Changing a minibinder against an E. coli PhzF family protein

The target was a phenazine biosynthesis PhzF family protein from Escherichia coli.

Target sequence: MKPQVYHVDAFTSQPFRGNSAGVVFPADNLSEAQMQLIARELGHSETAFLLHSDDSDVRIRYFTPTVEVPICGHATVAAHYVRAKVLGLGNCTVWQTSLAGKHRVTIEKHNDNYRISLEQGTPGFETAAGG

Starting binder: HRNEVRLLLFPKNGDDDDADDDGEYLLLVIIRYRDDDGRERQRSEFLNVNVRSANFARLMRRAERGEYERMSPDDILAILRRLAQ

In silico complex, binder last:
Amino acid sequence: MKPQVYHVDAFTSQPFRGNSAGVVFPADNLSEAQMQLIARELGHSETAFLLHSDDSDVRIRYFTPTVEVPICGHATVAAHYVRAKVLGLGNCTVWQTSLAGKHRVTIEKHNDNYRISLEQGTPGFETAAGG
Amino acid sequence: HRNEVRLLLFPKNGDDDDADDDGEYLLLVIIRYRDDDGRERQRSEFLNVNVRSANFARLMRRAERGEYERMSPDDILAILRRLAQ
């Protein structure tokens, strides 16, 4: 029940960009105000908070240090990497819910690592997919 | 070499305001430090604490004195985990 914080460095294959994200899992007992405060104090460009979902595999809320955003591609990759490692997932497809709607995420296990791909979901917000 | 240590307190349940449930909080510990290669790093952990306990009072006084900022991140977390229980 106690949340854990993960600091996830560069997941992309882009050679000149390291992009860190914060991941907090599980976050079900945190209020919106607490999530915003945590994101500000952790200082990543975005922090993803993983919550229970009744109608998908996971709900994710994304915060910059100052504001909540509907979805973030690199934070989504970080979040699902952490989730897959913690839960010991193999190859699978999962659904996430966020303020941007529902999105399908493909998880590919390669030895002790994962490749995470975010697929285009519900219309109304453009997202950058990892992978 | 000095580290930056931040401590934040949260009620353990965001919507729990039971008047008889006093003293139980989550403490978020954030440690910013430089590794052996000079890169800036962060370690962060949630701890269960009771803010009425003598251990919590000691934890906070040591933080106010800057004692943790002179320790390694491993030593900081070991001490805080012990004092949190």

All structures and outcomes here are unverified predictions from a structural model, not measurements.

The first mutant combined R6→Q and L26→F. Binder R6, on the first strand, had formed a salt bridge with target E41, and L26, on the second, had rested against target P3. Predicted binding deteriorated relative to the starting design. Q6 kept a hydrogen bond to E41 and F26 reached target K2, P3 and N29, but binder L8 lost target L37. The larger ring may not have made up for the missing charge pair.

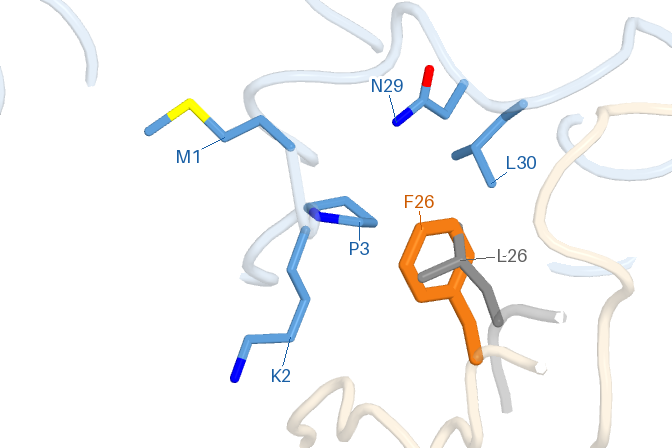
L26→F near target K2, P3 and N29, with the old side chain in gray, the new one in orange and target residues in blue. Each close-up shows one of several predicted models, with close polar atoms joined by dashes; the text counts only contacts that most of the models share.

Next came K12→R and Q42→F. Loop residue K12 had grazed target N29, while Q42, on the third strand, had lain against target H7 and hydrogen-bonded to the backbone of target L42. This mutant was predicted to bind less avidly than the current lead, still the starting design. R12 made no lasting contact. F42 met target H7 and H44, but its side chain could not hydrogen-bond, and binder G14 and R32 also lost their bonds to the target backbone. Trading polar contacts for bulk probably hurt.

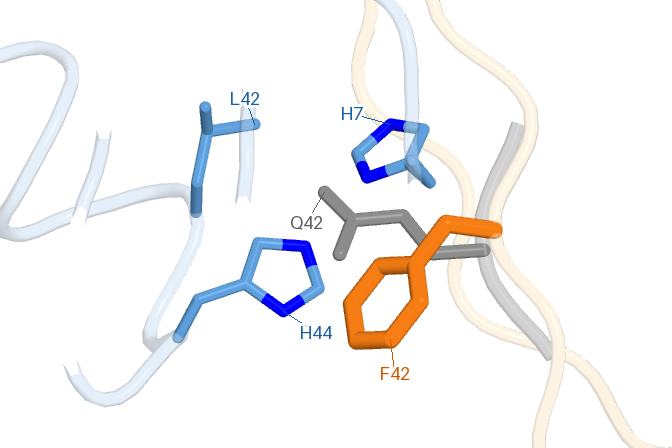
Q42→F beside target H7, L42 and H44.

K12→Q was paired with R32→N. Besides the light touch of K12 on target N29, this involved the hydrogen bonds from R32, on the second strand, to the backbone of target E41 and L42. The computed outcome against the current lead was a loss. Q12 behaved much like the lysine, but N32 fell out of contact. Asparagine was probably too short to reach the backbone carbonyls at the end of the target's helix.

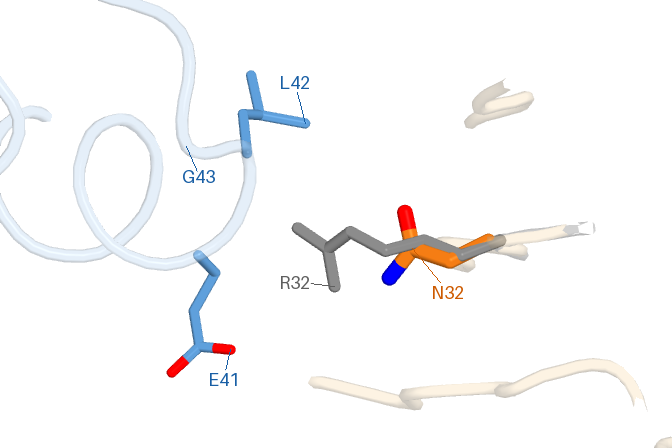
R32→N near target E41, L42 and G43.

S44→P, F46→L and L47→F all fell on the third strand. S44 had contacted target V5 and H7, hydrogen-bonding to the latter. F46 had made a backbone hydrogen bond to target K2 and nestled among K2, P3, V5 and I38, while L47 had only brushed K2. The mutant showed sharply reduced binding in the prediction, and could not be placed reliably on the target. Proline may have distorted the strand, and leucine may have underfilled the space left by F46.

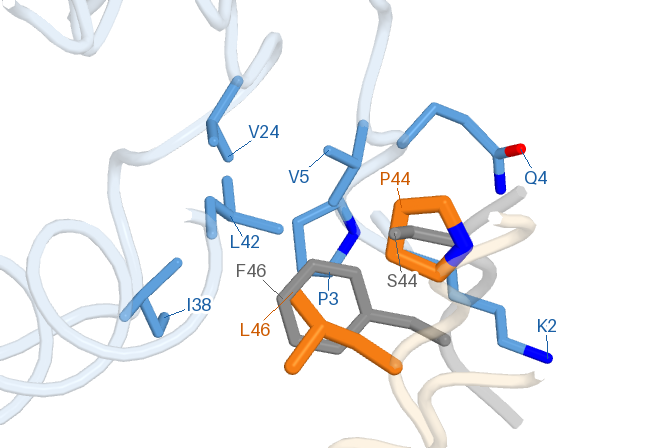
F46→L and S44→P near target K2, P3, V5 and I38.

In F10→M with N48→S, the old loop phenylalanine had covered Q34, L37 and I38 on the target's helix, and N48 had just reached target K2. Modelled binding was essentially unchanged, so the current lead stayed. M10 held only I38, and S48 still skimmed K2. An aromatic ring was apparently not required at position 10.

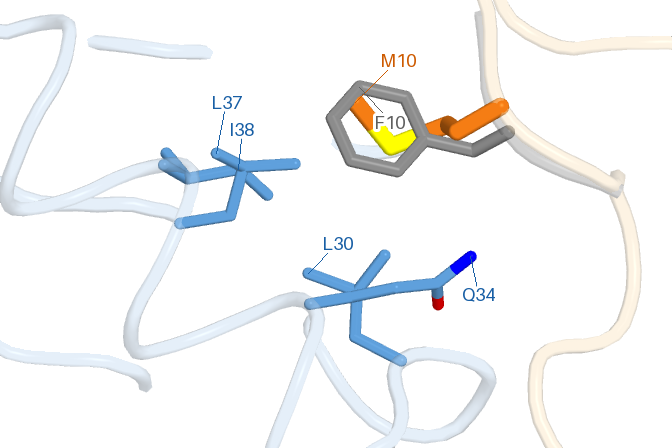
F10→M beside target Q34, L37 and I38.

The next mutant carried L8→H and L47→E. L8, on the first strand, had leaned on target L37 and E41, and L47 had been at the fringe of target K2. It was expected to bind less avidly than the current lead. E47 gained a salt bridge to K2, but H8 hardly met either of its partners, and binder G14 lost its bond to target N29. An exposed charge pair was probably a poor exchange for hydrophobic contact with the helix.

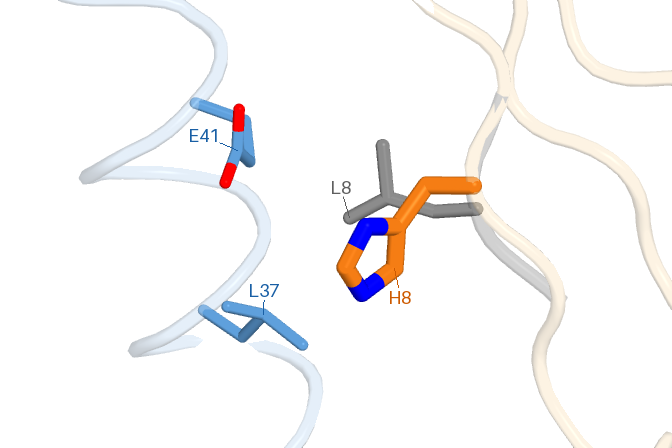
L8→H next to target L37 and E41.

G14→N, L26→I and F46→W went in together. Loop residue G14 had shared a backbone hydrogen bond with target N29, L26 had touched target P3, and F46 had sat between the target's N-terminal residues and I38. The predicted result was a large loss against the current lead. No dependable bound arrangement emerged. Tryptophan may have been too large for the site, though losing the flexible glycine or reshaping position 26 could also have mattered.

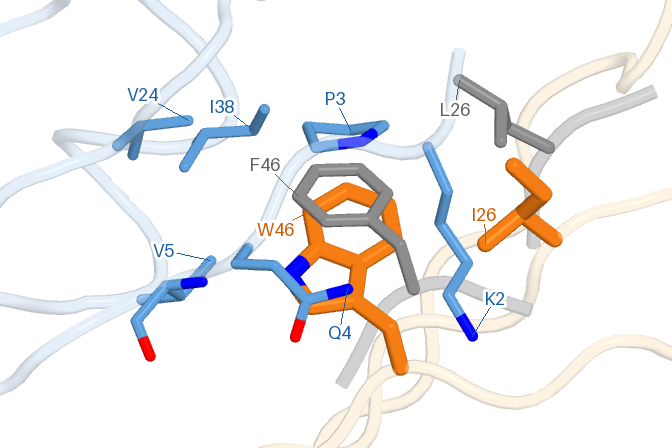
F46→W and L26→I near target K2, P3, V5 and I38.

Then came F10→L, K12→P and E40→P. F10 had spanned target Q34, L37 and I38, K12 had grazed target N29, and E40, on the third strand, had had no regular partner. This mutant showed improved binding in the model and became the current lead, with all three changes carried forward. L10 contacted L37 and I38, P12 lightly met Q34, and P40 stayed clear of the target. Binder P11 now reached L37 and Q42 hydrogen-bonded to target H7 and H44, although G14 let go of N29. A stiffer loop may have settled better against the helix, but no single change could be credited.

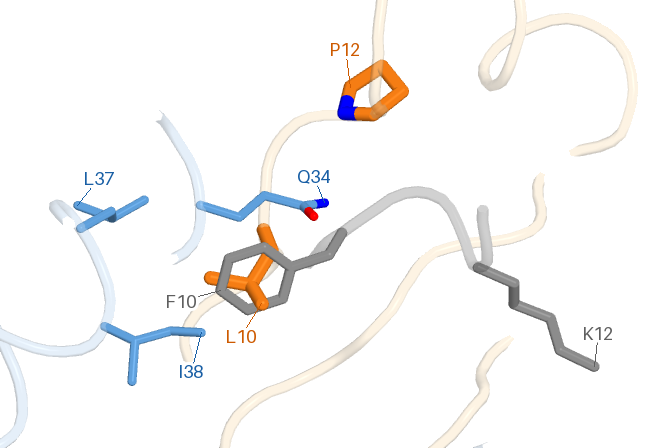
F10→L and K12→P beside target Q34, L37 and I38.

On that background came L10→H, R32→H and R43→L. L10 had lain on target L37 and I38, R32 had bonded to the backbone of target E41, and R43 had skimmed target H7. Predicted binding deteriorated badly, and the model found no convincing complex. Histidine was plausibly too polar for the hydrophobic patch at position 10 and too short to replace arginine at 32.

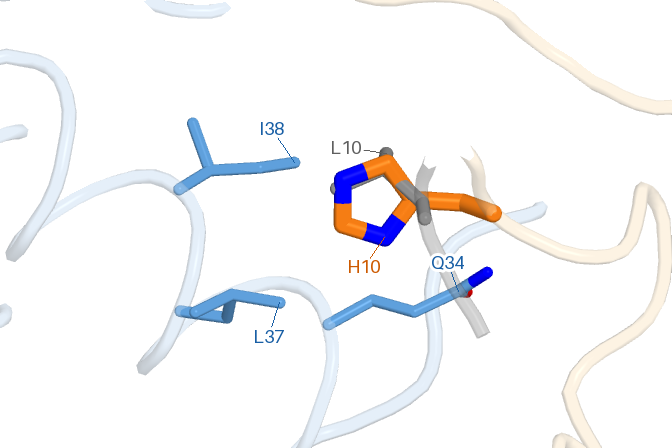
L10→H near target Q34, L37 and I38.

N13→E was tried with I30→V. Loop residue N13 had hydrogen-bonded to the backbone of target N29 and S31 and to the side chains of S31 and Q34. I30, on the second strand, had pressed against target E41 and L42. The mutant was predicted to bind about as well as the current lead and was not kept. Both new residues made only faint contact, while binder R6 and L28 gained packing against E41. That may have compensated, and the N13 bonds seemed less essential than they looked.

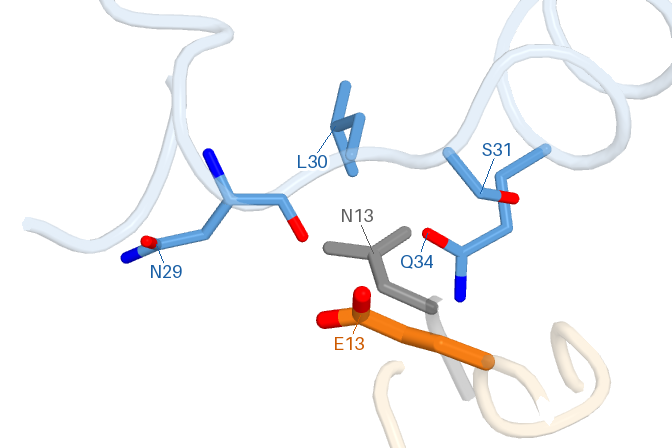
N13→E near target N29, S31 and Q34.

P12→D and N48→D replaced residues that had only brushed target Q34 and K2, respectively. Compared with the current lead, the computed outcome was a wash. D12 had no lasting partner, and D48 formed no salt bridge despite lying near K2. Both positions were probably too peripheral for the added charge to matter.

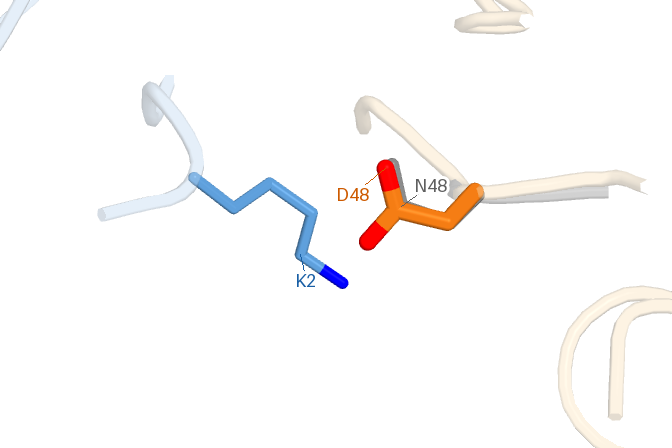
N48→D near target K2.

The following mutant held P11→R, L26→D and F46→R. P11 had touched target L37 and made a backbone hydrogen bond to Q34, L26 had covered target P3, and F46 had contacted target K2 through V5 plus I38. It showed greatly reduced binding in the prediction, with no trustworthy placement. Putting charges into three largely nonpolar contacts was the likely cause.

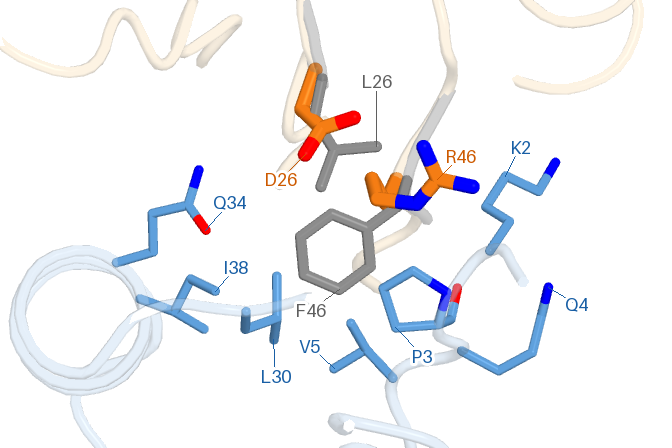
F46→R and L26→D, overlaid on the earlier design's pose, near target K2, P3, V5 and I38.

N13→H, R32→Y and L47→I involved the N13 hydrogen bonds to target N29, S31 and Q34, the R32 bond to the backbone of target E41, and the slight contact of L47 with target K2. Modelled binding fell far below the current lead. H13 kept the N29 bond and lay against target L30 and S31, Y32 only grazed E41 and L42, and I47 lost contact. Since positions 13 and 47 had less to lose, judging by the earlier mutants, removing the arginine was the likeliest explanation.

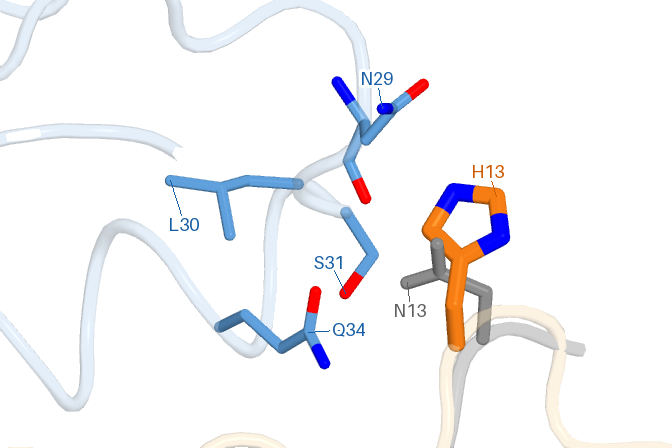
N13→H beside target N29, L30 and S31.

Y68→W, in a loop, and I76→A, in the third helix, changed residues that had made no sustained target contact. The mutant was expected to bind about as well as the current lead, which stayed. Neither new side chain engaged the target, consistent with the neutral result.

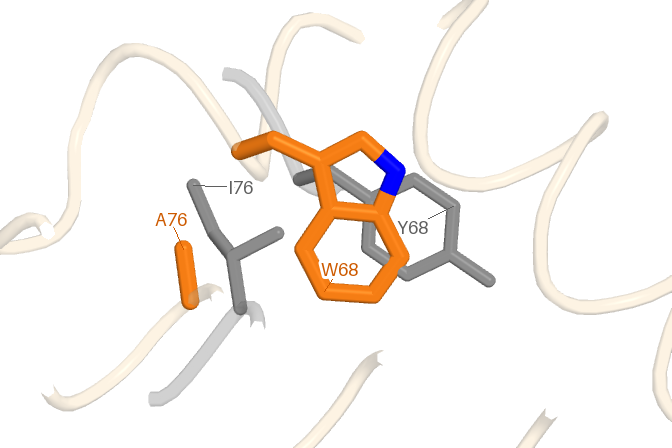
Y68→W and I76→A, with no target residue close enough to draw.

N13→D came with L26→D, altering the loop's hydrogen bonds around target S31 and the leucine over target P3. The predicted outcome was a heavy loss against the current lead. D13 only skimmed S31 and Q34, D26 left the target, and binder L10 and F46 lost their packing against target L37 and K2, respectively. Because an acid at 13 had been tolerated in the N13→E mutant, suspicion fell mainly on D26, a poor partner for a proline ring.

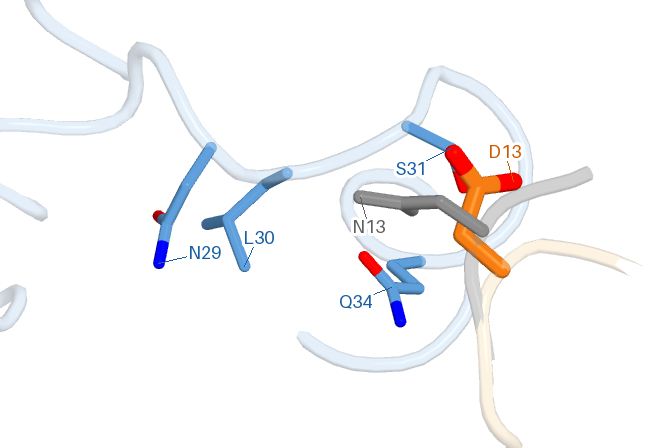
N13→D near target N29, S31 and Q34.

Y25→R, on the second strand, and L80→M, in the third helix, replaced residues with no regular target partner. This mutant showed improved binding in the model and became the current lead, keeping both changes. Neither new residue engaged the target. Binder P11 gained packing against target Q34, while L10 lost target L37 and Q42 lost its bond to the backbone of target L42. These contacts did not explain the gain, which may have come through the binder's own fold.

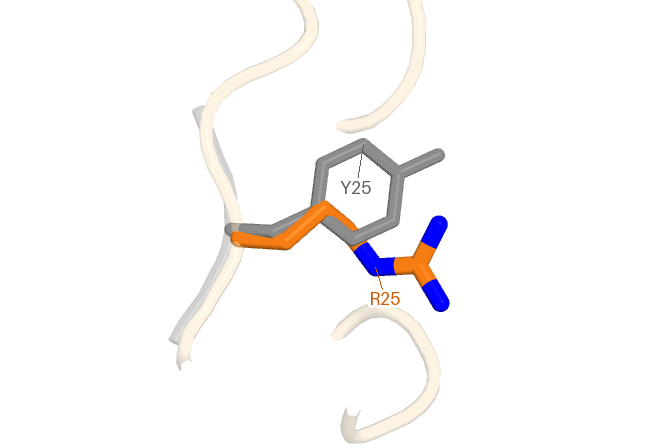
Y25→R, with no target residue near enough to be shown.

F46→V was combined with N48→W. F46 had contacted target K2, P3, V5 and I38, with a backbone bond to K2, and N48 had lightly touched K2. Relative to the current lead, predicted binding deteriorated sharply. V46 retained only P3, W48 found no partner, and binder L26 came off P3. Position 48 had accepted serine and aspartate, so the likelier cause was valine being too small to span the target's strand and helix.

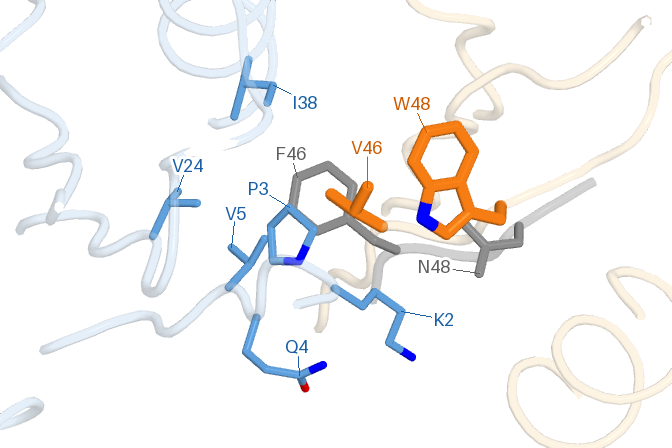
F46→V and N48→W near target K2, P3, V5 and I38.

L10→N and R32→H replaced the leucine on target I38 and the arginine bonded to the backbone of target E41 and L42. This mutant was predicted to bind far less avidly than the current lead, and its position on the target was uncertain. A polar amide probably suited I38 poorly, but R32→H had also accompanied L10→H, so the two positions' effects could not be separated.

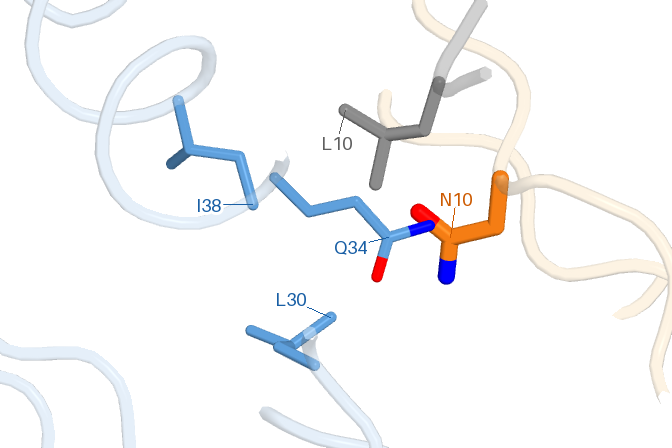
L10→N near target L30, Q34 and I38.

The best design overall carried F10→L, K12→P, Y25→R, E40→P and L80→M. It was predicted to bind far better than the start, with a confidently modelled interface.

Final binder: HRNEVRLLLLPPNGDDDDADDDGERLLLVIIRYRDDDGRPRQRSEFLNVNVRSANFARLMRRAERGEYERMSPDDILAIMRRLAQ

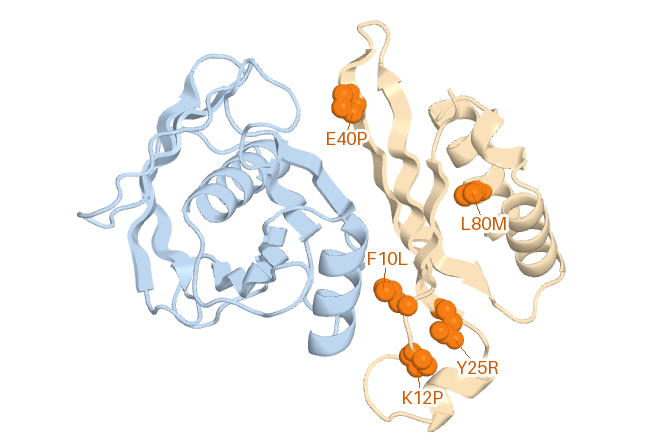
The final complex, with the target in pale blue, the binder in pale orange and the side chains that differ from the start as orange spheres.

For this target, the predictions favored a binder sheet laying nonpolar side chains across the target's helix and N-terminal segment. That meant phenylalanine at binder 46 between target P3, V5 and I38, leucine at 26 over P3, and L8, L10, P11, L28 and I30 along the helix from Q34 to L42. Around these, they favored arginine at 32 reaching the backbone of target E41 and L42, salt bridges from R6 to target E41 and R41 to target D9, and hydrogen-bonding Q42 and S44 beside target H7. Binder positions 12 and 48 were more forgiving.

The predictions argued against resizing F46, replacing R32, or putting polar or charged groups at 8, 10 or 26. Every mutant with such a change did worse, although each carried other changes too, so these single-position preferences remain inferences.